# Binding a Pseudomonadota [2Fe-2S] protein with a minibinder

The target was a [2Fe-2S] protein from Pseudomonadota.

Target sequence: MPNQNPLFDAALYAGARRPLEEATSLPPQAYHDPAFYQREIDRIFMKRWNFIGHEGRLAAPGAYFAMDFAGVPIIVSRGEDGQVRAFANSCRHRGVRLVNGEGQGRAFVCPYHGWSYAGNGELRAAPGMEGTHCFDRKDNGLLPVRLEKLGPFMWVNFDPDAAPLASQLGDLPSKIESHGLDELVLTRRAEYQVKCNWKVYVENFMDYYHTPTVHKNSLARGSLSVYHRKPVALEQCDGDYLVLYAQHEGTAGLLPGKEGFAHWPGLQGRCREGSTFVHTATSALFGFTKDCVWYVKLNPTGPESIDLTVGSCFHRSTVARPDFDEKVQAYYDRWDVAVAEDNEIVEQQQLGVRSPLARPGRVSPLEAVSYAFRQRLLDALAL

Starting minibinder sequence: GRVRIYDPRDGRPVLTIEYDKDDGRLVLTDVRIRRSPRARRIARAYLRSLRRRYGPRLRIRRIRR

The two are predicted to dock like this:
Amino acid sequence: MPNQNPLFDAALYAGARRPLEEATSLPPQAYHDPAFYQREIDRIFMKRWNFIGHEGRLAAPGAYFAMDFAGVPIIVSRGEDGQVRAFANSCRHRGVRLVNGEGQGRAFVCPYHGWSYAGNGELRAAPGMEGTHCFDRKDNGLLPVRLEKLGPFMWVNFDPDAAPLASQLGDLPSKIESHGLDELVLTRRAEYQVKCNWKVYVENFMDYYHTPTVHKNSLARGSLSVYHRKPVALEQCDGDYLVLYAQHEGTAGLLPGKEGFAHWPGLQGRCREGSTFVHTATSALFGFTKDCVWYVKLNPTGPESIDLTVGSCFHRSTVARPDFDEKVQAYYDRWDVAVAEDNEIVEQQQLGVRSPLARPGRVSPLEAVSYAFRQRLLDALAL
Amino acid sequence: GRVRIYDPRDGRPVLTIEYDKDDGRLVLTDVRIRRSPRARRIARAYLRSLRRRYGPRLRIRRIRR
């Protein structure tokens, strides 16, 4: 039985569940209520595969980094065998966070009482435990966190009984495989604190509808402009992801009027003709374009806050060009401009949805993909 | 707000900016740049990009080490 919180009465979401032409947006409380947010943590972020970035952060054996994702502290490391693994960032003794930041090393040493762990998570030493009955070092290694990859991109799942990542992604790989995922090199990360609910950002990324207004001085005159007023057909996605595809000339990786790097020669089919913009569960966004790939990782830090990371990826042959460092700046400018504009509007939306006078709005036919996102969200929350 | 720029050759941020936004103006309240030639080049490129975008609407109050 529900805990009598009226926010979890499915009837409250009946408007959002109506057909696209008759639908409303979510009740504003879904974007700021702590109990709603906690249900998302419990049913989505604790149960599904979460994108955590490109393995290039772990350049060599022994490399590691710590992160909190959706409030869960983890260590991600590359072992001496070249394998990437994840662990709970919690000492088995009294729970101290073992590492912060990024680094290189063969062991993790707890700063409290000196318990130490090998890079594969095994307990190496536990000083002072000689007299403890029924203590076996084999039972006291770091707790593993499931980690799987698509090309260079890493996902974690906090449920030890989770189905494989492939079951969540479904047929997404077949739609983007010609982008040469194994050739993609991470060249820059930009992290932002953004004061908005994570869903606000997903909805922002998954429409062209906002471009002529929000991006009027940047992207609005670009190759995607024909989609500002054209309904986007929902495509069949046999997995927990959604696609916003746009056919265009040139690249979506630059501001209008700029020339970029050569397109990836391995592109096939529609990937040669346009860009594939993707939301994957839980909170990852991707732009697969003809000459580069970028991601936007949304790490929820509260009901009204996210840590947002833009990761910039280029094929190895592009990175190897002598002029790469000079020419890539135009791509970084494109992302920096667009993200700044989007961050501004999503923060203003967040302030507005807190109003006690806020009401759900009506949905345009131009918003079919964000509408589909809300259906999948409500399904996951049993609403 | 805050932005941090990372170069994958360097695990720590090469540039950290704290800022306030006010009606189209951007005020950088704290700017920290990692002490290395490469980090300085990356930071200069990013700050030049901000100057191009904001022009006189960009104000920098403090740069720290």

All structures and binding effects described here were computed rather than measured.

## The binder helix and the target's acidic surface

The first mutant carried R53→E in the binder's helix, where the arginine had rested against target D336 and V337 and hydrogen-bonded to the D336 backbone. Predicted affinity decreased, and the starting design remained the template, the best design so far and the basis for the next mutant. The glutamate lay against target E341, so repulsion between like charges probably added to the cost of losing the arginine's contacts.

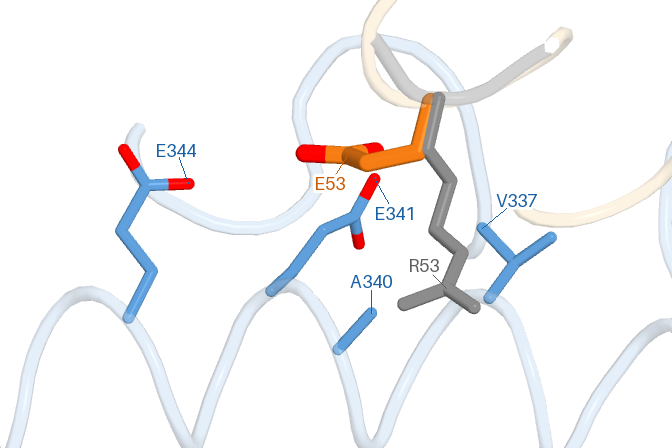
R53→E near target V337, A340, E341 and E344, with the old binder laid onto the new pose, the old side chain in gray, the new one in orange and target residues in blue. Dashes in these pictures mark polar contacts in a single prediction; the discussion ignores those that don't recur across predictions.

Y46→K replaced a tyrosine on the same helix that had leaned on target D336. Computed binding stayed about level, and the mutation was not kept. The lysine formed a salt bridge with D336, while binder R53 gained one with target E341 and binder R2 lost its packing against target Q193. The new charge pairs may simply have offset the packing given up.

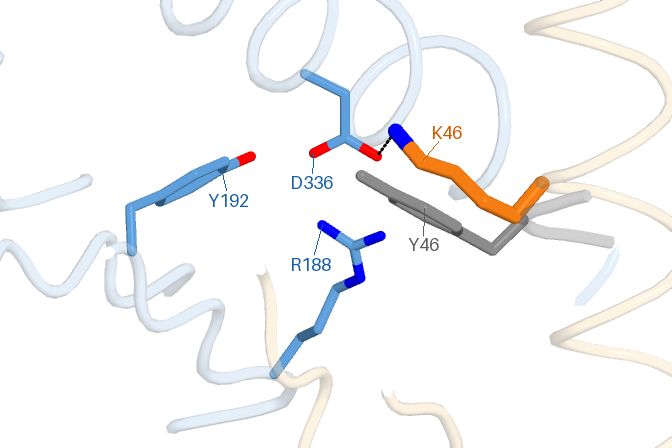
Y46→K beside target R188, Y192 and D336.

In S49→K, the original serine had made a hydrogen bond to target D333. The calculation neither favored nor disfavored the mutation, so the template stood. The lysine lay along target D333 and D336 and formed salt bridges with both, and binder R4 gained one with target E191. However, the lysine also approached the positive charge of target R188. That repulsion, along with the cost of stripping water from charged groups, may have cancelled the gain.

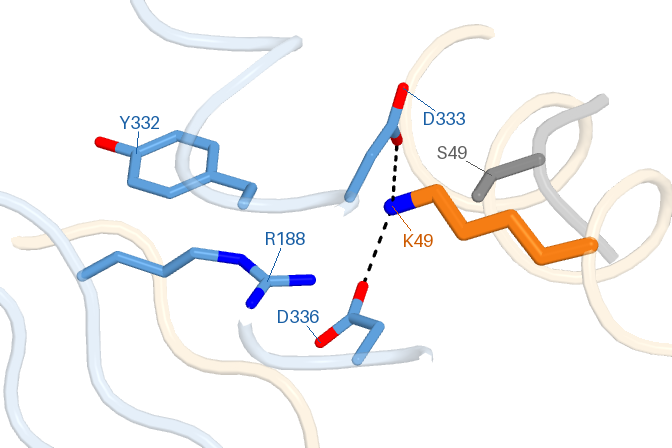
S49→K among target R188, Y332, D333 and D336.

## The paired strands and the adjoining loop

P8→M altered the loop after the binder's first strand, which paired with a target strand through backbone hydrogen bonds. The proline had touched target T187. This mutation was predicted to strengthen binding, and the mutant became the template.

The methionine spread across target R57, L186, T187, R188 and R189, and its backbone hydrogen-bonded to that of T187. Proline has no amide hydrogen and restricts backbone shape, so its removal plausibly let the strand pairing extend, while the longer side chain covered more surface. The gain came despite the loss of a salt bridge between binder R52 and target D333.

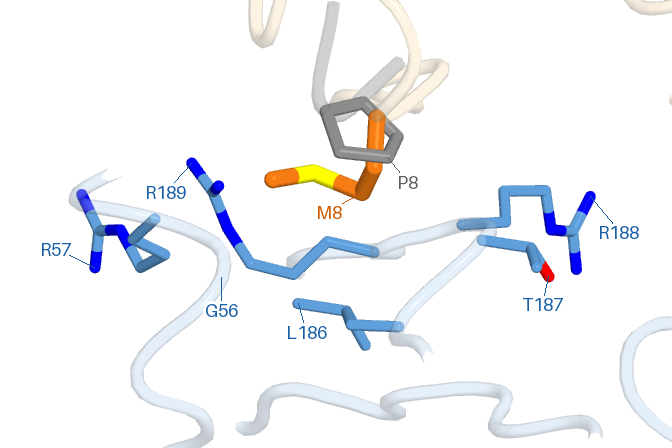
P8→M with target G56, R57 and the stretch from L186 to R189.

Y6→F removed the hydroxyl from a binder strand residue that lay against target R189 and E191 and shared a backbone hydrogen bond with R189. Predicted affinity was essentially unchanged, and the template kept its tyrosine. Phenylalanine preserved these contacts, and binder R4 gained a salt bridge with target E191. The hydroxyl therefore appeared dispensable.

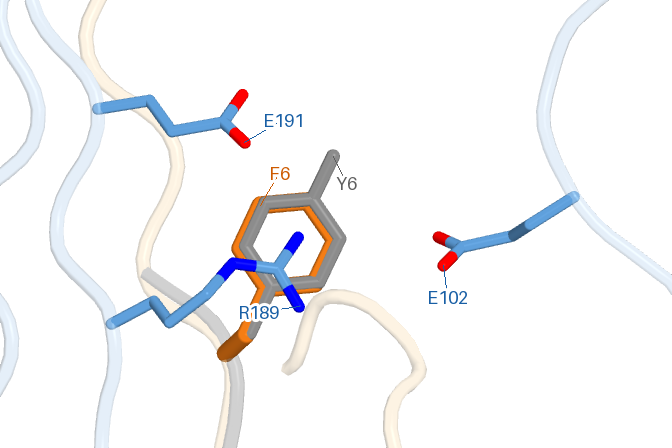
Y6→F near target E102, R189 and E191.

The next mutant combined Y6→D + Y46→I + Y54→A. In the template, Y6 had lain across target R189 and E191, Y46 had contacted target D336, and Y54 had only grazed target E344. Computed binding went down sharply, and the set was discarded.

Binder D6 kept the backbone hydrogen bond and formed a salt bridge with target R189, but sat close to the like charge of E191. In the helix, I46 scarcely reached target D336 and A54 made no lasting contact. A new salt bridge from binder R4 to target E102 did not compensate. Repulsion and lost aromatic surface were both plausible causes, although their shares could not be separated.

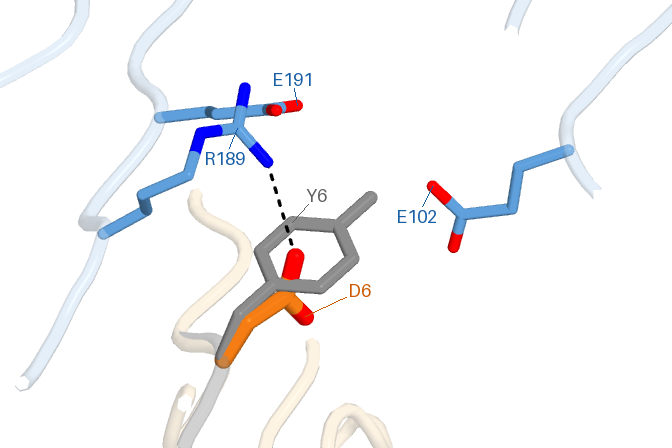
Y6→D near target E102, R189 and E191.

M8→Y + R9→S + Y46→F changed the loop and helix together. Binder M8 had covered target R57 and L186 through R189, R9 had formed a salt bridge with target D325, and Y46 had rested on target D336. The calculation showed no clear preference, and the template was retained.

Binder Y8 kept the backbone bond to target T187 while its packing shifted to V185, T187 and V319. The serine lost the salt bridge and only brushed target G56, R57, A59 and L186, and the phenylalanine still met D336. The result was consistent with position 8 accepting another large residue, though gains and losses could have masked one another.

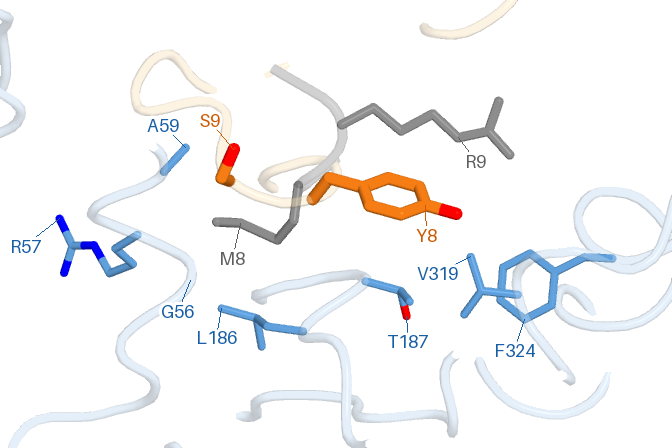
M8→Y + R9→S with target G56, R57, A59, L186, T187, V319 and F324.

## The far end of the helix and the start of the strand

R53→H replaced an arginine that, in the current template, touched target E341 and formed a salt bridge with E344. Predicted affinity increased, and H53 was carried forward alongside M8.

The histidine settled against target A340 and E341 and hydrogen-bonded to E344. Its neighbors also gained packing: binder S49 with target D336, binder R52 with target V337, and binder Y54 with target E344. A compact polar ring probably let the helix sit more snugly, which could matter more than a salt bridge even on an acidic surface.

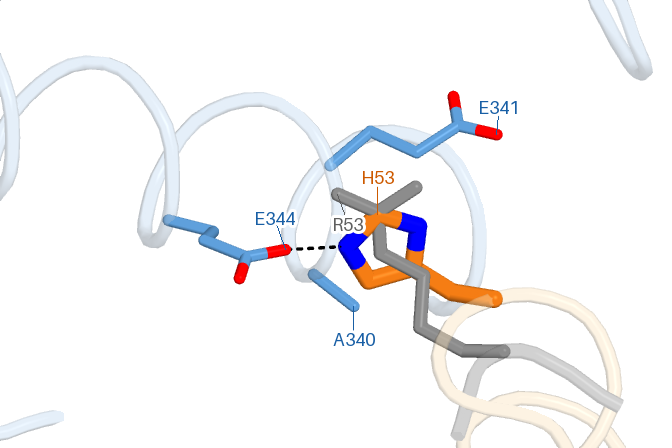
R53→H beside target A340, E341 and E344.

R2→L + H53→N + Y54→H followed. Binder R2 had lain against target Q193 and made backbone hydrogen bonds with it, H53 had engaged target A340, E341 and E344, and Y54 had leaned on E344. The combination was strongly disfavored by the calculation and was dropped.

The leucine retained the strand pairing and packing with target Q193 but lost an additional hydrogen bond. The asparagine contacted only target E341, binder H54 hardly reached E344, and the packing by binder S49 and R52 disappeared. A loosened helix was a likely explanation, but no single mutation could be blamed.

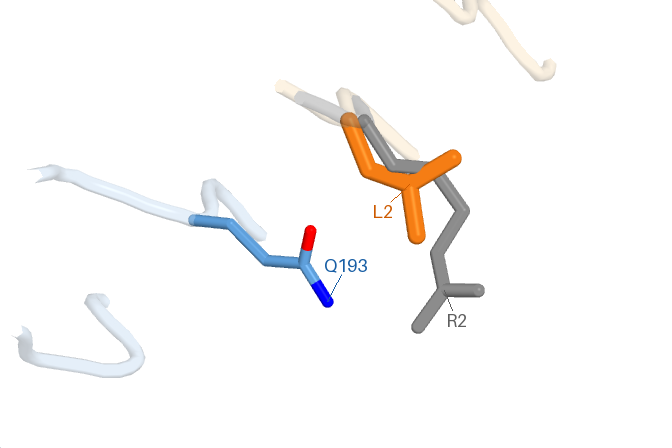
R2→L beside target Q193.

## The helix face and the loop beyond it

Y46→N put a small amide in place of the ring that had rested on target D336. Computed binding went down, leaving the template as it was. The asparagine still touched D336 and even hydrogen-bonded to it, so the contacts alone did not explain the loss. Since lysine had been tolerated here in an earlier template, the position may prefer a longer side chain with more hydrocarbon surface.

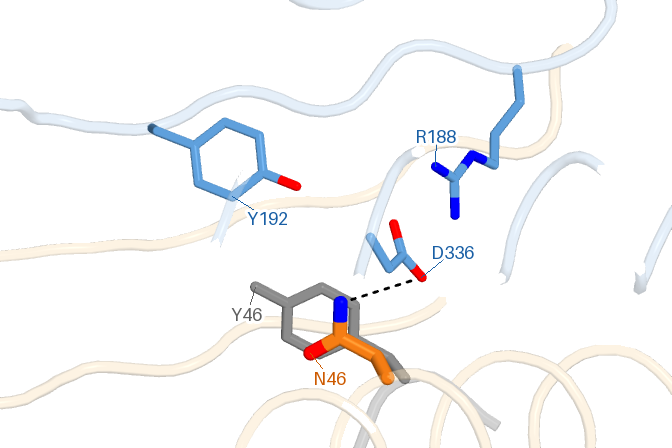
Y46→N with target R188, Y192 and D336.

In the binder loop after the helix, R57→Y replaced an arginine that had formed a salt bridge with target E344. The mutation was predicted to weaken binding and was not adopted. The tyrosine found no stable contact with the target, and the partners of E344 rearranged: binder K21 gained a salt bridge, Y54 exchanged packing for a hydrogen bond, and H53 lost its hydrogen bond. Binder R57 may thus have helped hold E344 in a position that suited the helix.

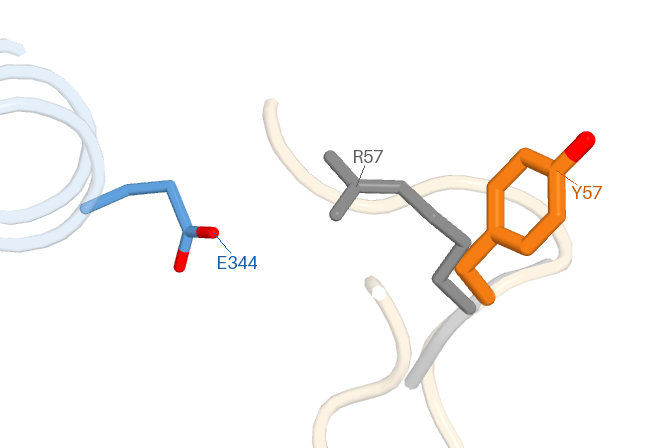
Binder R57→Y near target E344.

## Across the strand and helix

In R2→Y + L50→K + H53→E, the old arginine had paired with target Q193, the leucine had lightly touched target A340, and the histidine had contacted A340, E341 and E344. Predicted affinity decreased steeply, and none of the mutations was kept.

The tyrosine maintained the backbone pairing, lay over target E191, Y192 and Q193, and hydrogen-bonded to D307, while binder R4 gained a salt bridge with E191. On the helix, however, neither K50 nor E53 held a contact, and binder S49, R52 and Y54 lost their packing. Disruption of the helix contacts probably outweighed the additions along the strand. This agreed with the earlier result for glutamate at position 53, without isolating its role here.

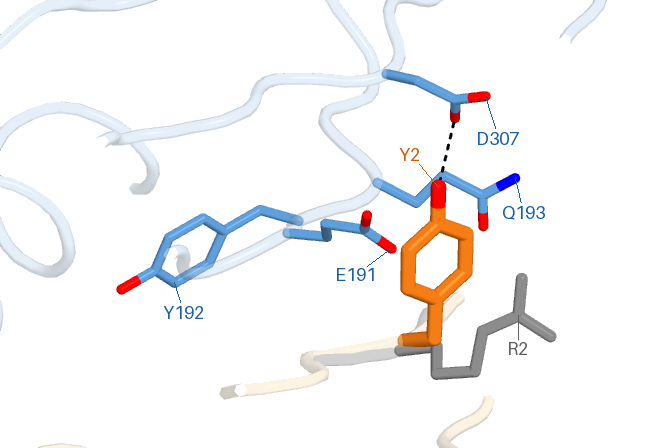
R2→Y among target E191, Y192, Q193 and D307.

V3→I + Y6→V + Y46→F involved binder residues that had contacted target Y192, target R189 and E191, and target D336, respectively. Computed binding went up, and this mutant became the template.

The isoleucine stayed against target Y192, which the phenylalanine now reached in addition to D336. Binder V6 kept its backbone bond and packing with target R189 but no longer lay against E191. Better nonpolar enclosure of Y192 and valine's preference for strands could both have helped. Y46→F had also appeared in an earlier neutral combination, and the credit belonged to the set as a whole.

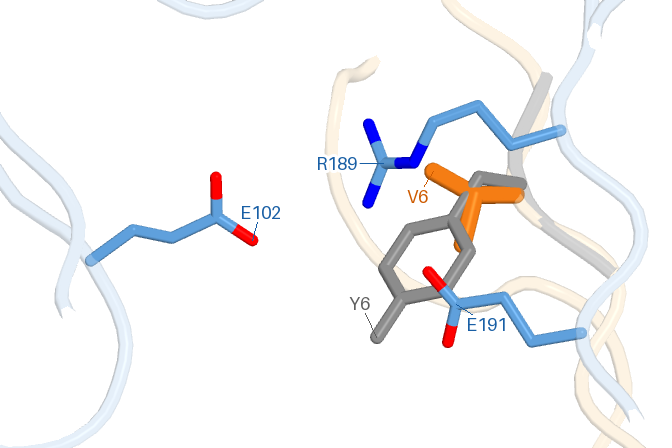
Y6→V near target E102, R189 and E191.

H53→R restored the starting residue where histidine had touched target A340 and E341 and hydrogen-bonded to E344. The reversal was disfavored by the calculation, so histidine stayed. The arginine met only E341, binder R52 and Y54 lost their packing, and binder R57 lost its salt bridge with target E344. The exchange had now favored histidine in both directions, supporting the inference that it helped seat the surrounding helix.

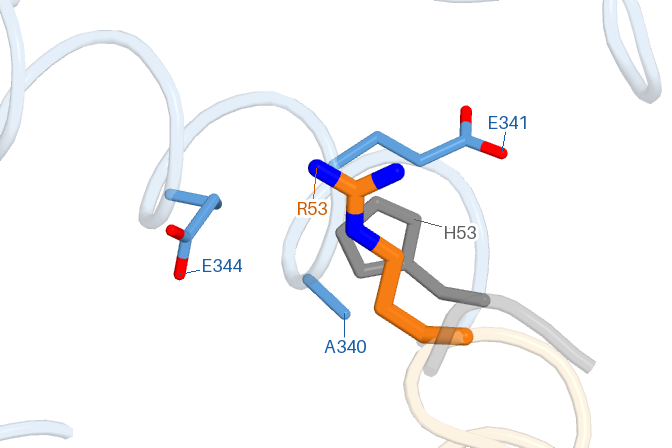
H53→R beside target A340, E341 and E344.

## The whole interface

The best design carried V3→I + Y6→V + P8→M + Y46→F + R53→H. The calculation favored it by a large margin over the starting design, and its interface was modelled with confidence.

Final minibinder sequence: GRIRIVDMRDGRPVLTIEYDKDDGRLVLTDVRIRRSPRARRIARAFLRSLRRHYGPRLRIRRIRR

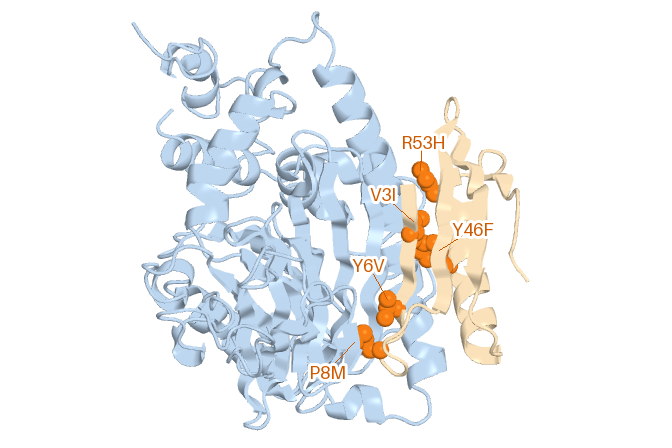
The final complex, with the target in pale blue, the binder in pale orange and the side chains that differ from the start as orange spheres.

The predictions favored a binder whose backbone at positions 2, 4, 6 and 8 paired with target Q193, E191, R189 and T187. Position 8 was better served by methionine, with its free amide and long nonpolar side chain, than by proline. Position 6 did not need a ring, and valine there was favored together with I3 and F46, which both contacted target Y192.

Against the target's acidic helix, the predictions favored close fit over added positive charge: histidine at binder position 53 and a large side chain at 46, supported by arginine at 57 pairing with target E344. Extra lysines at 46 or 49 brought no predicted gain. The calculations argued against glutamate at 53, asparagine at 46 and tyrosine at 57, and most strongly against combinations that stripped packing from the binder's helix.